# Designing a nanobody against a DUF2007 protein

The target is a bacterial DUF2007 domain-containing protein.

Target sequence: MSSSEKMVEVYRASGEMQARVIQGLLESYGIPCLLKSDAASSVHAFTVDGMGEVRVMVWESMLDEAEKLIQGKDNG

Starting nanobody, numbered sequentially along the chain: QVQLQESGGGLVQAGGSLRLSCAASGNTFGIIIMGWYRQAPGKEREFVAGIAYEFTLYADSVKGRFTISRDNAKNTVYLQMNSLKPEDTAVYYCAALDLPENQDYWGQGTQVTVSS

Predicted complex (target, then binder):
């Protein structure tokens, strides 16, 4: 039986390396995440730059925790 | 509104070292990610190194030679560049990402020239 939990976007990075820094941040706090590149940005006839928006995806149940880390919320 | 000011660029011989600094000022609350990019003449801007809290990430071409670090008290990020090669010649740009605002900030760049 497949899991019903979905991965949701927590951030949209402007490039792959920026996304990888965000991914490393989240994973260092125990939040698994996946990176999804924008397929439309990677379909250019004579380019292989691979640049485009990259969506940082987390499990829905961890979205709130991930957002707090990304937003830099004050713990008091 | 965040302002980034790079310093530390210059001319150095191959095998030498330089340390770049990037000081952030203005409304720096929420600036968790900072990093360095570079652009050589006629080439696209490329990622060099990034830092978020204790996490660091490097481009493959600079791993083992460059080290990024951050002084949170001064809102300053550093790039220690060792074993420099002529291929490292570029304008180096400091970048910061305001994650809550989804806003990128860039410095004006500092020239690094590595002569053989």
């Amino acid at each position: 039986m497949s899991s019903s939990e979905k991965m949701v976007e927590v951030y949209r990075a402007s490039g792959e390396m920026q996304a990888r820094v965000i991914q490393g941040l989240l994973e260092s706090y125990g939040i698994p995440c996946l990176l999804k590149s924008d397929a439309a940005s990677s379909v250019h006839a004579f380019t292989v730059d691979g640049m485009g928006e990259v969506r940082v995806m987390v499990w829905e149940s961890m979205l709130d925790e991930a957002e707090k880390l990304i937003q830099g919320k004050d713990n008091g | 509104q965040v302002q980034l000011q790079e310093s530390g660029g210059g001319l150095v011989q191959a095998g030498g070292s330089l340390r770049l600094s990037c000081a952030a000022s203005g409304n720096t609350f929420g600036i968790i990610i900072m990093g360095w990019y570079r652009q050589a003449p006629g080439k696209e801007r490329e990622f060099v190194a990034g830092i978020a809290y204790e996490f660091t990430l490097y481009a493959d071409s600079v791993k083992g030679r460059f080290t990024i670090s951050r002084d949170n008290a001064k809102n300053t990020v550093y790039l220690q560049m060792n074993s420099l090669k002529p291929e490292d010649t570029a304008v180096y740009y400091c970048a910061a990402l305001d994650l809550p605002e989804n806003q990128d900030y860039w410095g004006q760049g500092t020239q690094v020239t590595v002569s053989s």

All structures and binding outcomes here are computed, not measured.

## Round 1: A52M

The starting nanobody cannot be placed reliably on the target, so Ala52, in its CDR2 loop, has no known contacts. What does a longer, flexible methionine do there?

Result: Predicted binding is weaker, and the start remains the working design. The variant has no dependable pose either, so contacts cannot explain the drop.

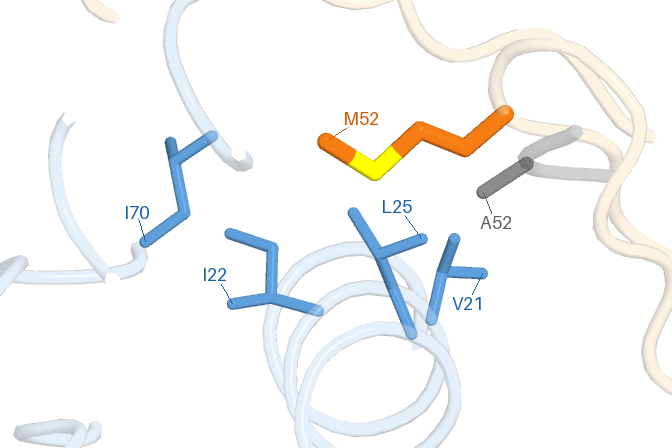
A52M near target Val21, Ile22, Leu25 and Ile70, with the old side chain gray, the new one orange and target residues blue. Here and below, any dashes link polar atoms that lie close in one sampled model; only those that persist from model to model count as bonds in the text.

## Round 2: F55G, L99W and N102M

The binder's Phe55 in CDR2 and Leu99 and Asn102 in CDR3 also lack known partners. What if CDR2 loses a ring while CDR3 gains hydrophobic bulk?

Result: The trio scores below the working design and is dropped. Placement is still uncertain, and no one swap can be blamed.

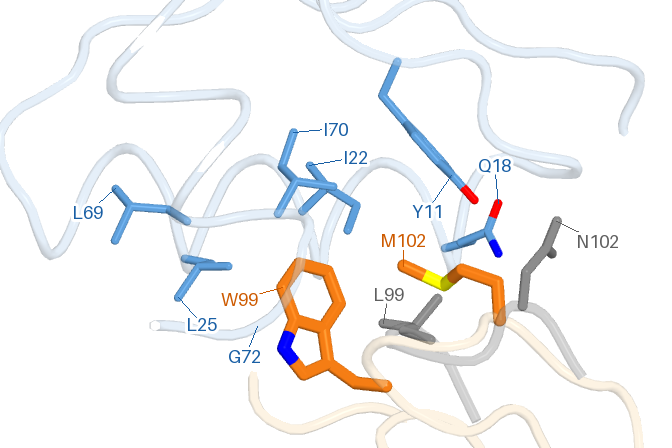
L99W and N102M near target Tyr11, Gln18 and Ile22, with the old binder laid onto the new pose.

## Round 3: Y53F

Tyr53 in CDR2 has no established contacts yet. How does the binder fare when it keeps the ring but gives up the hydroxyl?

Result: Predicted affinity is lower, so tyrosine stays. There is no trustworthy pose from which to read a reason.

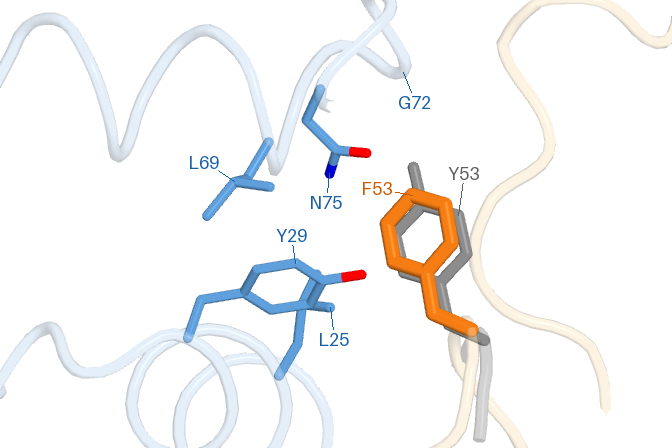
Y53F beside target Leu25, Tyr29 and Leu69.

## Round 4: D104N

Asp104, its partners likewise unknown, puts a negative charge in CDR3. What follows from a neutral amide of nearly the same shape?

Result: The swap is predicted to strengthen binding and enters the working design. A credible pose appears, with binder Asn104 hydrogen-bonded to target Gln18. Asparagine can donate hydrogen bonds as well as accept them, which may suit this polar patch.

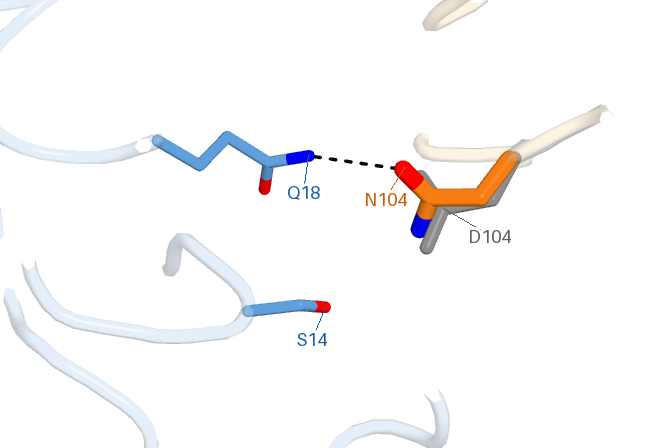
D104N with target Ser14 and Gln18.

## Round 5: F55V

Binder Phe55 now rests against Val21 and Gly24 on a target helix. How does valine, also hydrophobic but much smaller, compare?

Result: Predicted binding is far weaker, and Phe55 stays. The pose becomes uncertain again, suggesting that this version of the binder depends on the ring's packing.

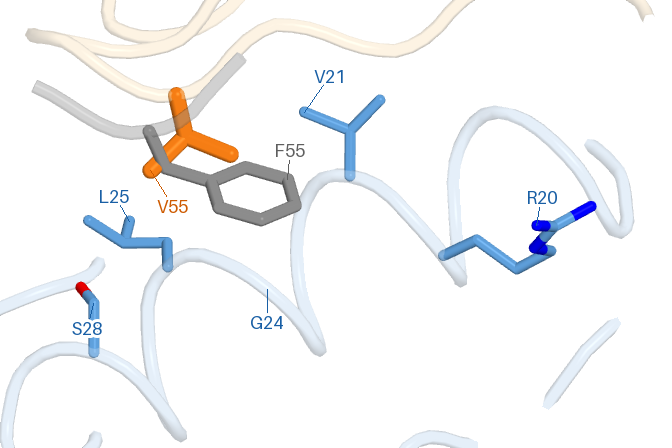
F55V near target Val21, Gly24 and Leu25.

## Round 6: Y53R, L97A and Q103R

Binder Tyr53 lies against target Leu25 and Tyr29. In CDR3, Leu97 meets target Tyr11 and Gln18, while Gln103 has no consistent partner. What comes of two arginines and a trim to alanine?

Result: Predicted affinity is higher, and all three swaps carry forward. Arg53 keeps tyrosine's packing and adds a hydrogen bond to the backbone of target Leu69, plausibly a benefit of its long stem and polar tip. Ala97 only grazes target Gln18, and Arg103 makes no lasting contact.

Binder Asn104 also gains a bond to target Ser14, though contacts with target Val21 and Arg12 are lost elsewhere. The credit cannot be divided among the swaps.

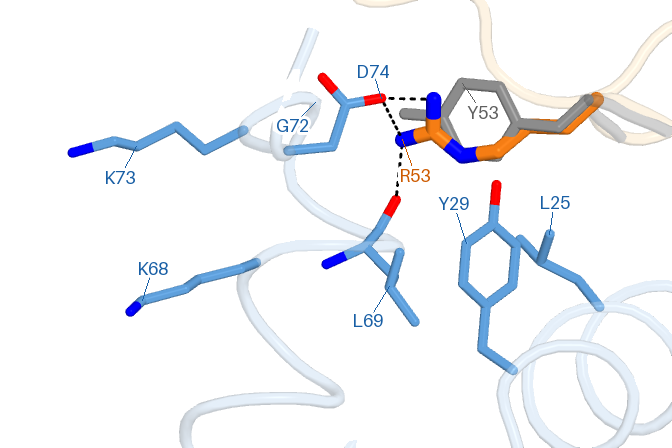
Y53R among target Leu25, Tyr29 and Leu69.

## Round 7: I33L, L57E and N102R

Ile33 in CDR1 touches target Val21 and Ile22, and Leu57 in CDR2 touches target Arg20 and Val21. Binder Asn102 both packs against and hydrogen-bonds to target Tyr11. What happens if the first is reshaped and the others become charged?

Result: By the model, this variant is far less likely to bind, and it is set aside. No reliable pose remains. Glutamate beside hydrophobic target Val21 could be costly despite the nearby arginine, but any of the swaps may contribute.

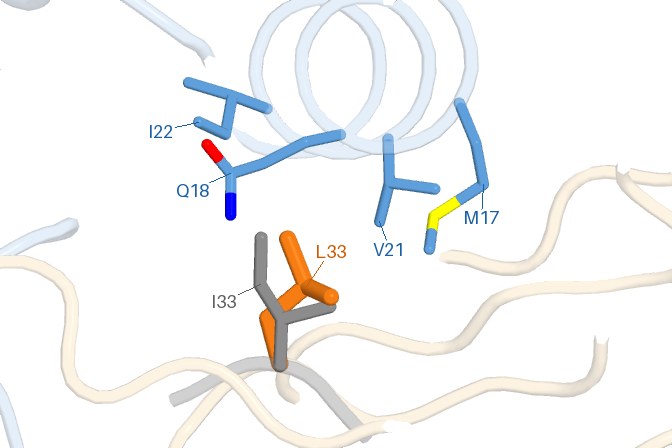
I33L near target Met17, Gln18, Val21 and Ile22.

## Round 8: I33A, R53Y and L57W

Binder Ile33 and Leu57 share target Val21, while Arg53 reaches target Leu25, Tyr29 and Leu69. What is the effect of shrinking position 33, enlarging 57 and restoring tyrosine at 53?

Result: The combination scores far below the working design, which stands. The binder can no longer be placed with confidence. A gap at 33, crowding at 57 and the loss of arginine are all possible causes.

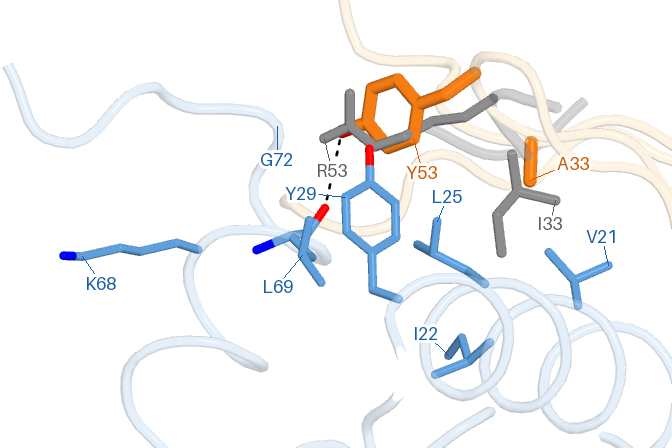
R53Y and I33A with target Val21, Ile22, Leu25, Tyr29 and Leu69.

## Round 9: F55V

In the current working design, Phe55 covers target Val21, Gly24 and Leu25. How does valine fare in this setting?

Result: It is predicted to weaken binding and is not kept. Val55 reaches only target Gly24, and binder Arg53 loses its bond to target Leu69. The smaller side chain seems to cover too little of the helix in this pose.

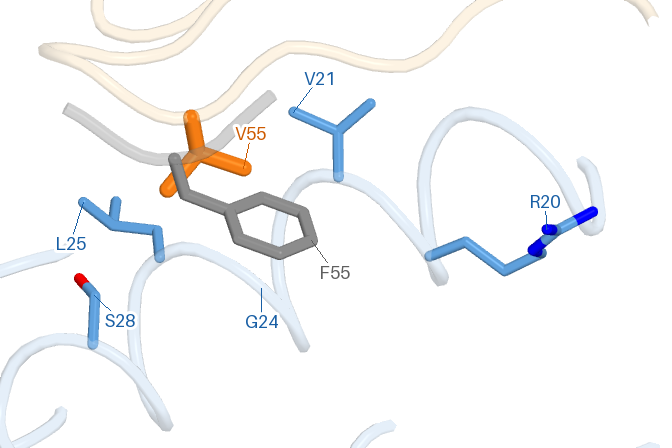
F55V beside target Val21, Gly24, Leu25 and Ser28.

## Round 10: A97I and D98G

In CDR3, Ala97 brushes target Gln18 and Asp98 brushes target Tyr11. What does a branched side chain followed by a flexible glycine do?

Result: Predicted affinity is lower, so neither swap stays. Ile97 packs against target Gln18, Gly98 has no stable contact, and the binder shifts. It gains contacts with target Tyr11, Arg12 and Gln71, but CDR2 gives up contacts with target Leu25, Tyr29 and Leu69. Those losses may outweigh the gains.

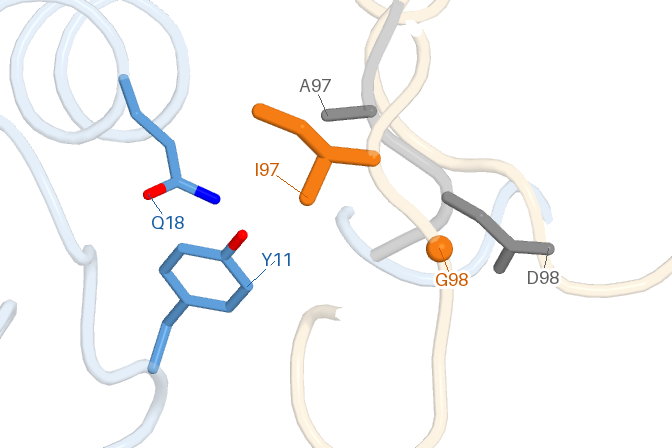
A97I and D98G with target Tyr11 and Gln18.

## Round 11: F55V and L57V

Binder Phe55 spans target Val21, Gly24 and Leu25, with Leu57 alongside on target Arg20 and Val21. What if both become valine?

Result: Predicted binding is stronger, and the pair joins the working design. Val55 meets target Gly24 and Leu25, and Val57 keeps leucine's partners. The pose shifts so that binder Ile33 reaches target Met17 and framework Tyr37 hydrogen-bonds to the backbone of target Glu16 and Met17. Binder Ala52 and Arg53 lose contacts in exchange.

F55V alone hurt this same design, so L57V makes the difference when Val55 is present. Shortening both may let the binder settle differently along the helix.

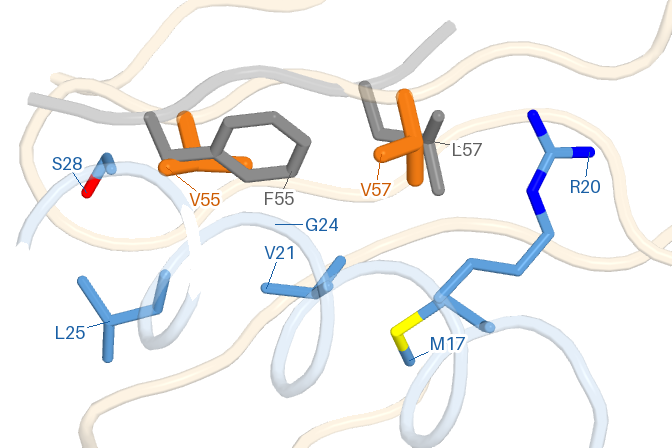
F55V and L57V along target Arg20, Val21, Gly24 and Leu25.

## Round 12: I32D, A52M and Y58L

Ile32 in CDR1 just reaches target Ile70. In CDR2, Ala52 grazes target Val21, and the backbone of Tyr58 hydrogen-bonds to target Arg20. How do aspartate, methionine and leucine do in their places?

Result: The variant scores above the working design and replaces it. Met52 nestles against target Val21, Ile22 and Leu25, while Asp32 stays marginal and Leu58 has no persistent contact. Binder Arg53 bonds to the backbone of target Leu69 and Ile70.

Methionine filling a hydrophobic patch is a plausible reason, though it is not isolated here. A52M alone scored below the start, so any benefit apparently depends on its surroundings.

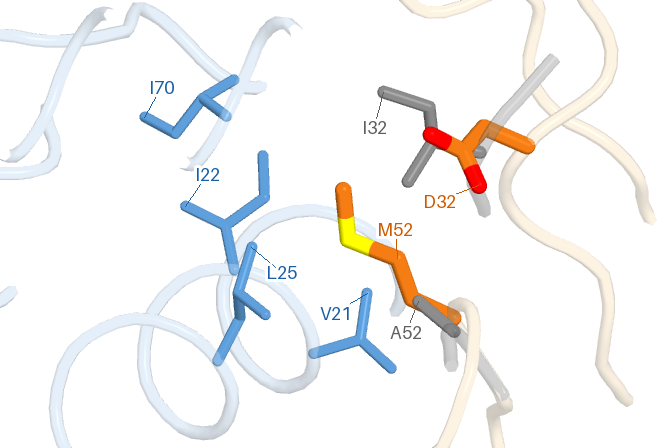
A52M and I32D with target Val21, Ile22, Leu25 and Ile70.

## Round 13: A97D

Binder Ala97 now sits against target Gln18. What does a negative charge do here?

Result: Predicted affinity is about the same, and alanine stays. Asp97 only skims target Met17 and Gln18, and binder Leu99 and Asn104 lose hydrogen bonds. The contacts do not explain why this costs so little.

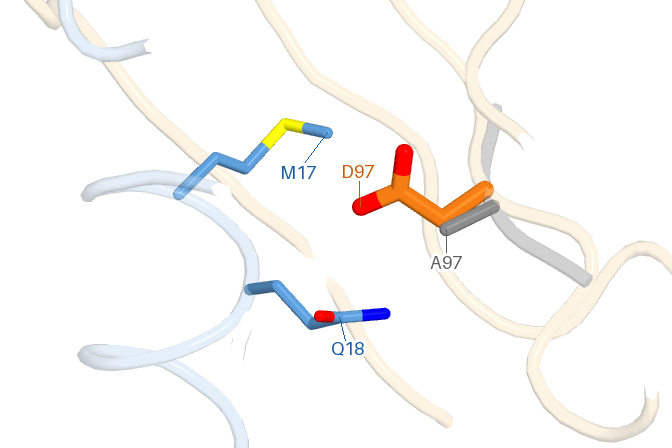
A97D next to target Met17 and Gln18.

## Round 14: N104R

Binder Asn104 hydrogen-bonds to target Gln18 and to both the backbone and side chain of target Ser14. How does arginine, a longer and charged donor, compare?

Result: The swap is predicted to weaken binding and is discarded. Arg104 keeps only the bond to the target's Ser14 backbone, which binder Asn102 now also reaches. A short amide probably fits these closely spaced partners better.

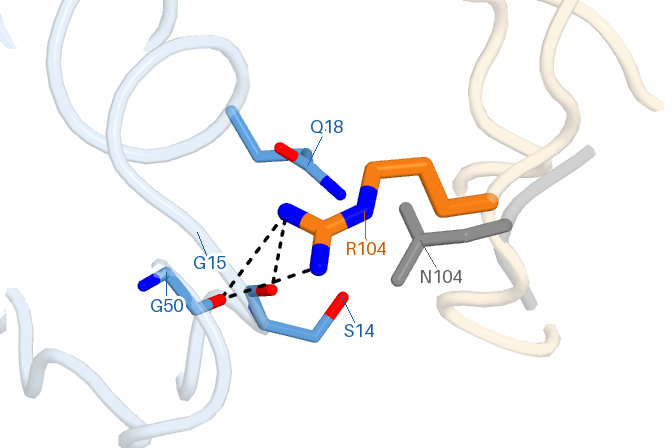
N104R near target Ser14, Gly15, Gln18 and Gly50.

## Round 15: G35D

Gly35, at the end of CDR1, lightly touches target Met17. What happens when it gains a small acidic side chain?

Result: Predicted binding is far weaker, so glycine remains. The variant has no dependable pose. There may be little room here, and burying a charge against methionine would add to the cost.

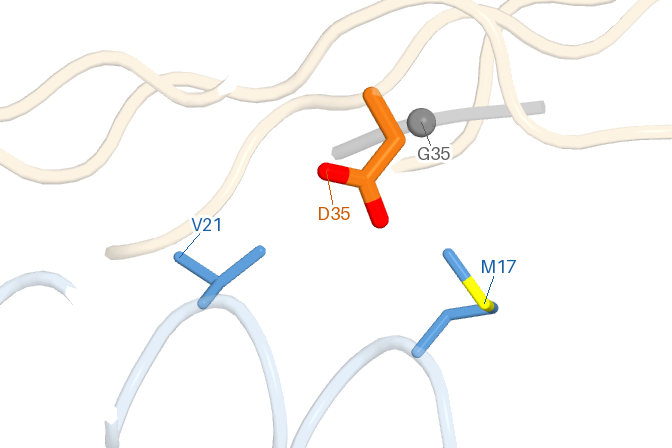
G35D with target Met17 and Val21.

## Round 16: G35Y, R53Y and L58Y

Binder Gly35 grazes target Met17, Arg53 bonds to the backbone of target Leu69 and Ile70, and Leu58 has no regular partner. What if all three become tyrosine?

Result: The model makes this variant much less likely to bind, and the working design stands. Tyr35 presses on target Met17 and Gln18, Tyr53 meets target Leu25 and bonds only to Leu69, and Tyr58 brushes target Arg20.

The pose shifts, costing binder Ile33, Tyr37 and Phe47 contacts with target Glu16 or Met17. The ring at 35 may act as a wedge, though its effect is not isolated.

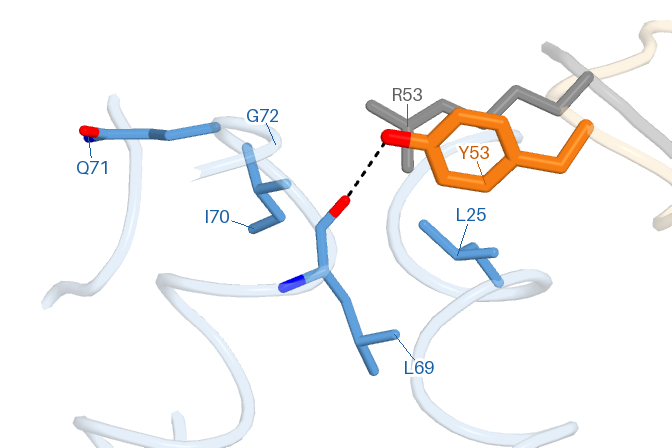
R53Y beside target Leu25, Leu69 and Ile70.

## Round 17: I51L, R53N and N104Q

Ile51 in CDR2 hardly reaches target Val21. Binder Arg53 bonds to target Leu69 and Ile70, and Asn104 to target Ser14 and Gln18. What comes of reshaping the first, shortening the second and lengthening the third?

Result: Predicted affinity is far lower, and none is kept. Leu51 stays peripheral, Asn53 merely grazes target Lys73, and Gln104 skims target Gly15 and Gln18. Losing hydrogen bonds at both polar positions is the likely cause, despite new contacts from binder Asn102.

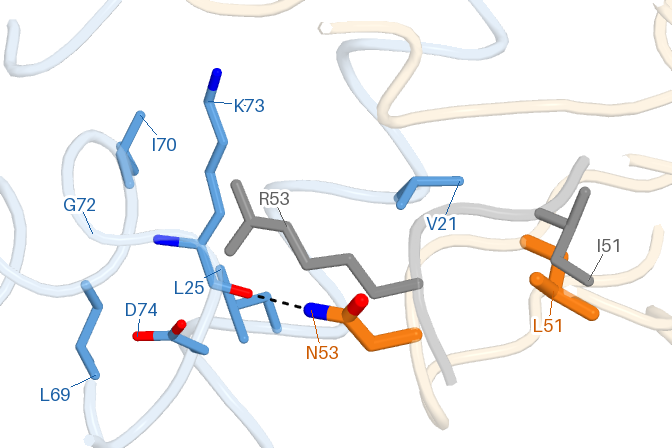
R53N and I51L with target Val21, Leu69, Ile70 and Lys73.

## Round 18: P100R

Pro100 in CDR3 makes no lasting contact with the target. What does trading its rigid ring for a long, basic side chain do?

Result: P100R is predicted to strengthen binding and is adopted. Arg100 hydrogen-bonds to the backbone of target Gln71, and binder Leu99 gains packing against target Gln18, though Met52 leaves target Ile22. Arginine probably suits the exposed carbonyls at a helix end, and removing proline may let the loop adjust.

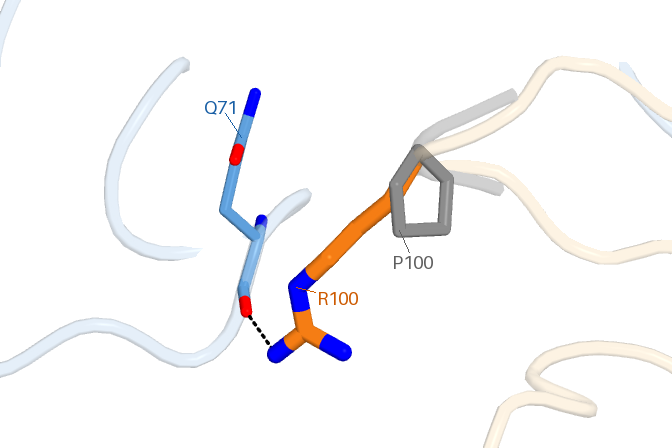
P100R with target Gln71.

## Round 19: G35R and L58T

Binder Gly35 still just touches target Met17, and the backbone of Leu58 now bonds to target Arg20. How do arginine at 35 and a small, polar threonine at 58 fare?

Result: The pair scores far below the working design and is dropped. No reliable pose survives. Crowding at 35 would fit the other variants there, but L58T may share the blame.

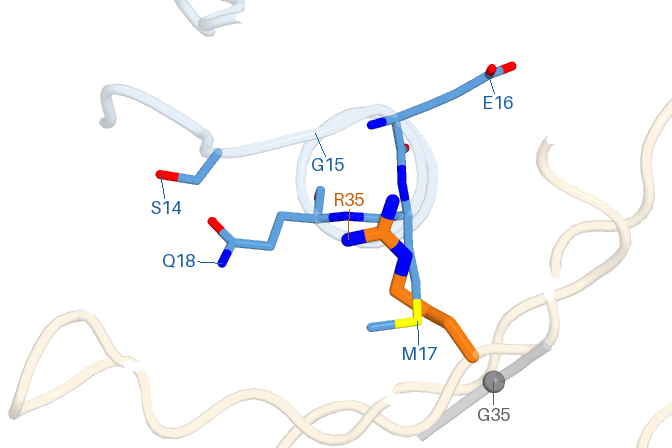
G35R near target Glu16, Met17 and Gln18, with the variant laid onto the earlier design's pose.

## The resulting design

The best design is the one from round 18, carrying I32D, A52M, Y53R, F55V, L57V, Y58L, L97A, P100R, Q103R and D104N. Its predicted binding is far stronger than the start's, and its interface is modelled with confidence.

Final sequence: QVQLQESGGGLVQAGGSLRLSCAASGNTFGIDIMGWYRQAPGKEREFVAGIMREVTVLADSVKGRFTISRDNAKNTVYLQMNSLKPEDTAVYYCAAADLRENRNYWGQGTQVTVSS

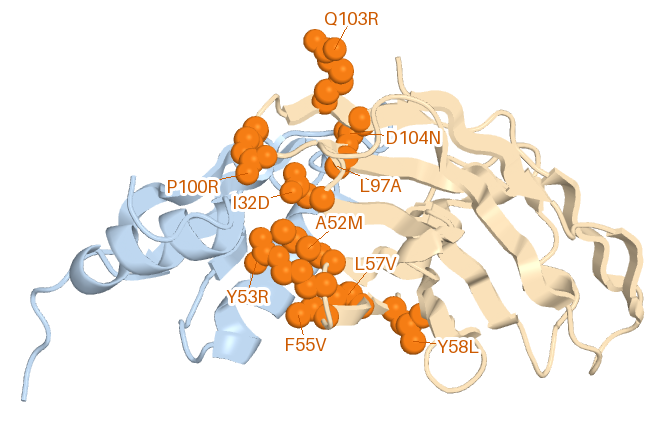
The whole final complex, with the target pale blue, the binder pale orange and side chains that differ from the start as orange spheres.

## What this target wants from a binder

The predictions favor hydrophobic cover for the target helix from Met17 to Leu25, supplied by binder Ile33, Phe47, Met52, Val55, Val57 and Leu99. Sizes are best chosen together, since Val55 is favored only alongside Val57, and Met52 only in an already altered binder.

Around that core, they favor hydrogen-bond donors of suitable length. Short amides at binder positions 102 and 104 serve target Ser14 and Gln18. Long arginines at 53 and 100 reach the backbone of target Leu69 and Gln71, and framework Tyr37 holds the backbone of target Glu16 and Met17.

The predictions argue against aspartate or arginine at binder position 104 and, less directly, against giving up Arg53 or changing Ile33. They also favor leaving Gly35 alone: every variant with a side chain there, next to target Met17, has far weaker predicted binding.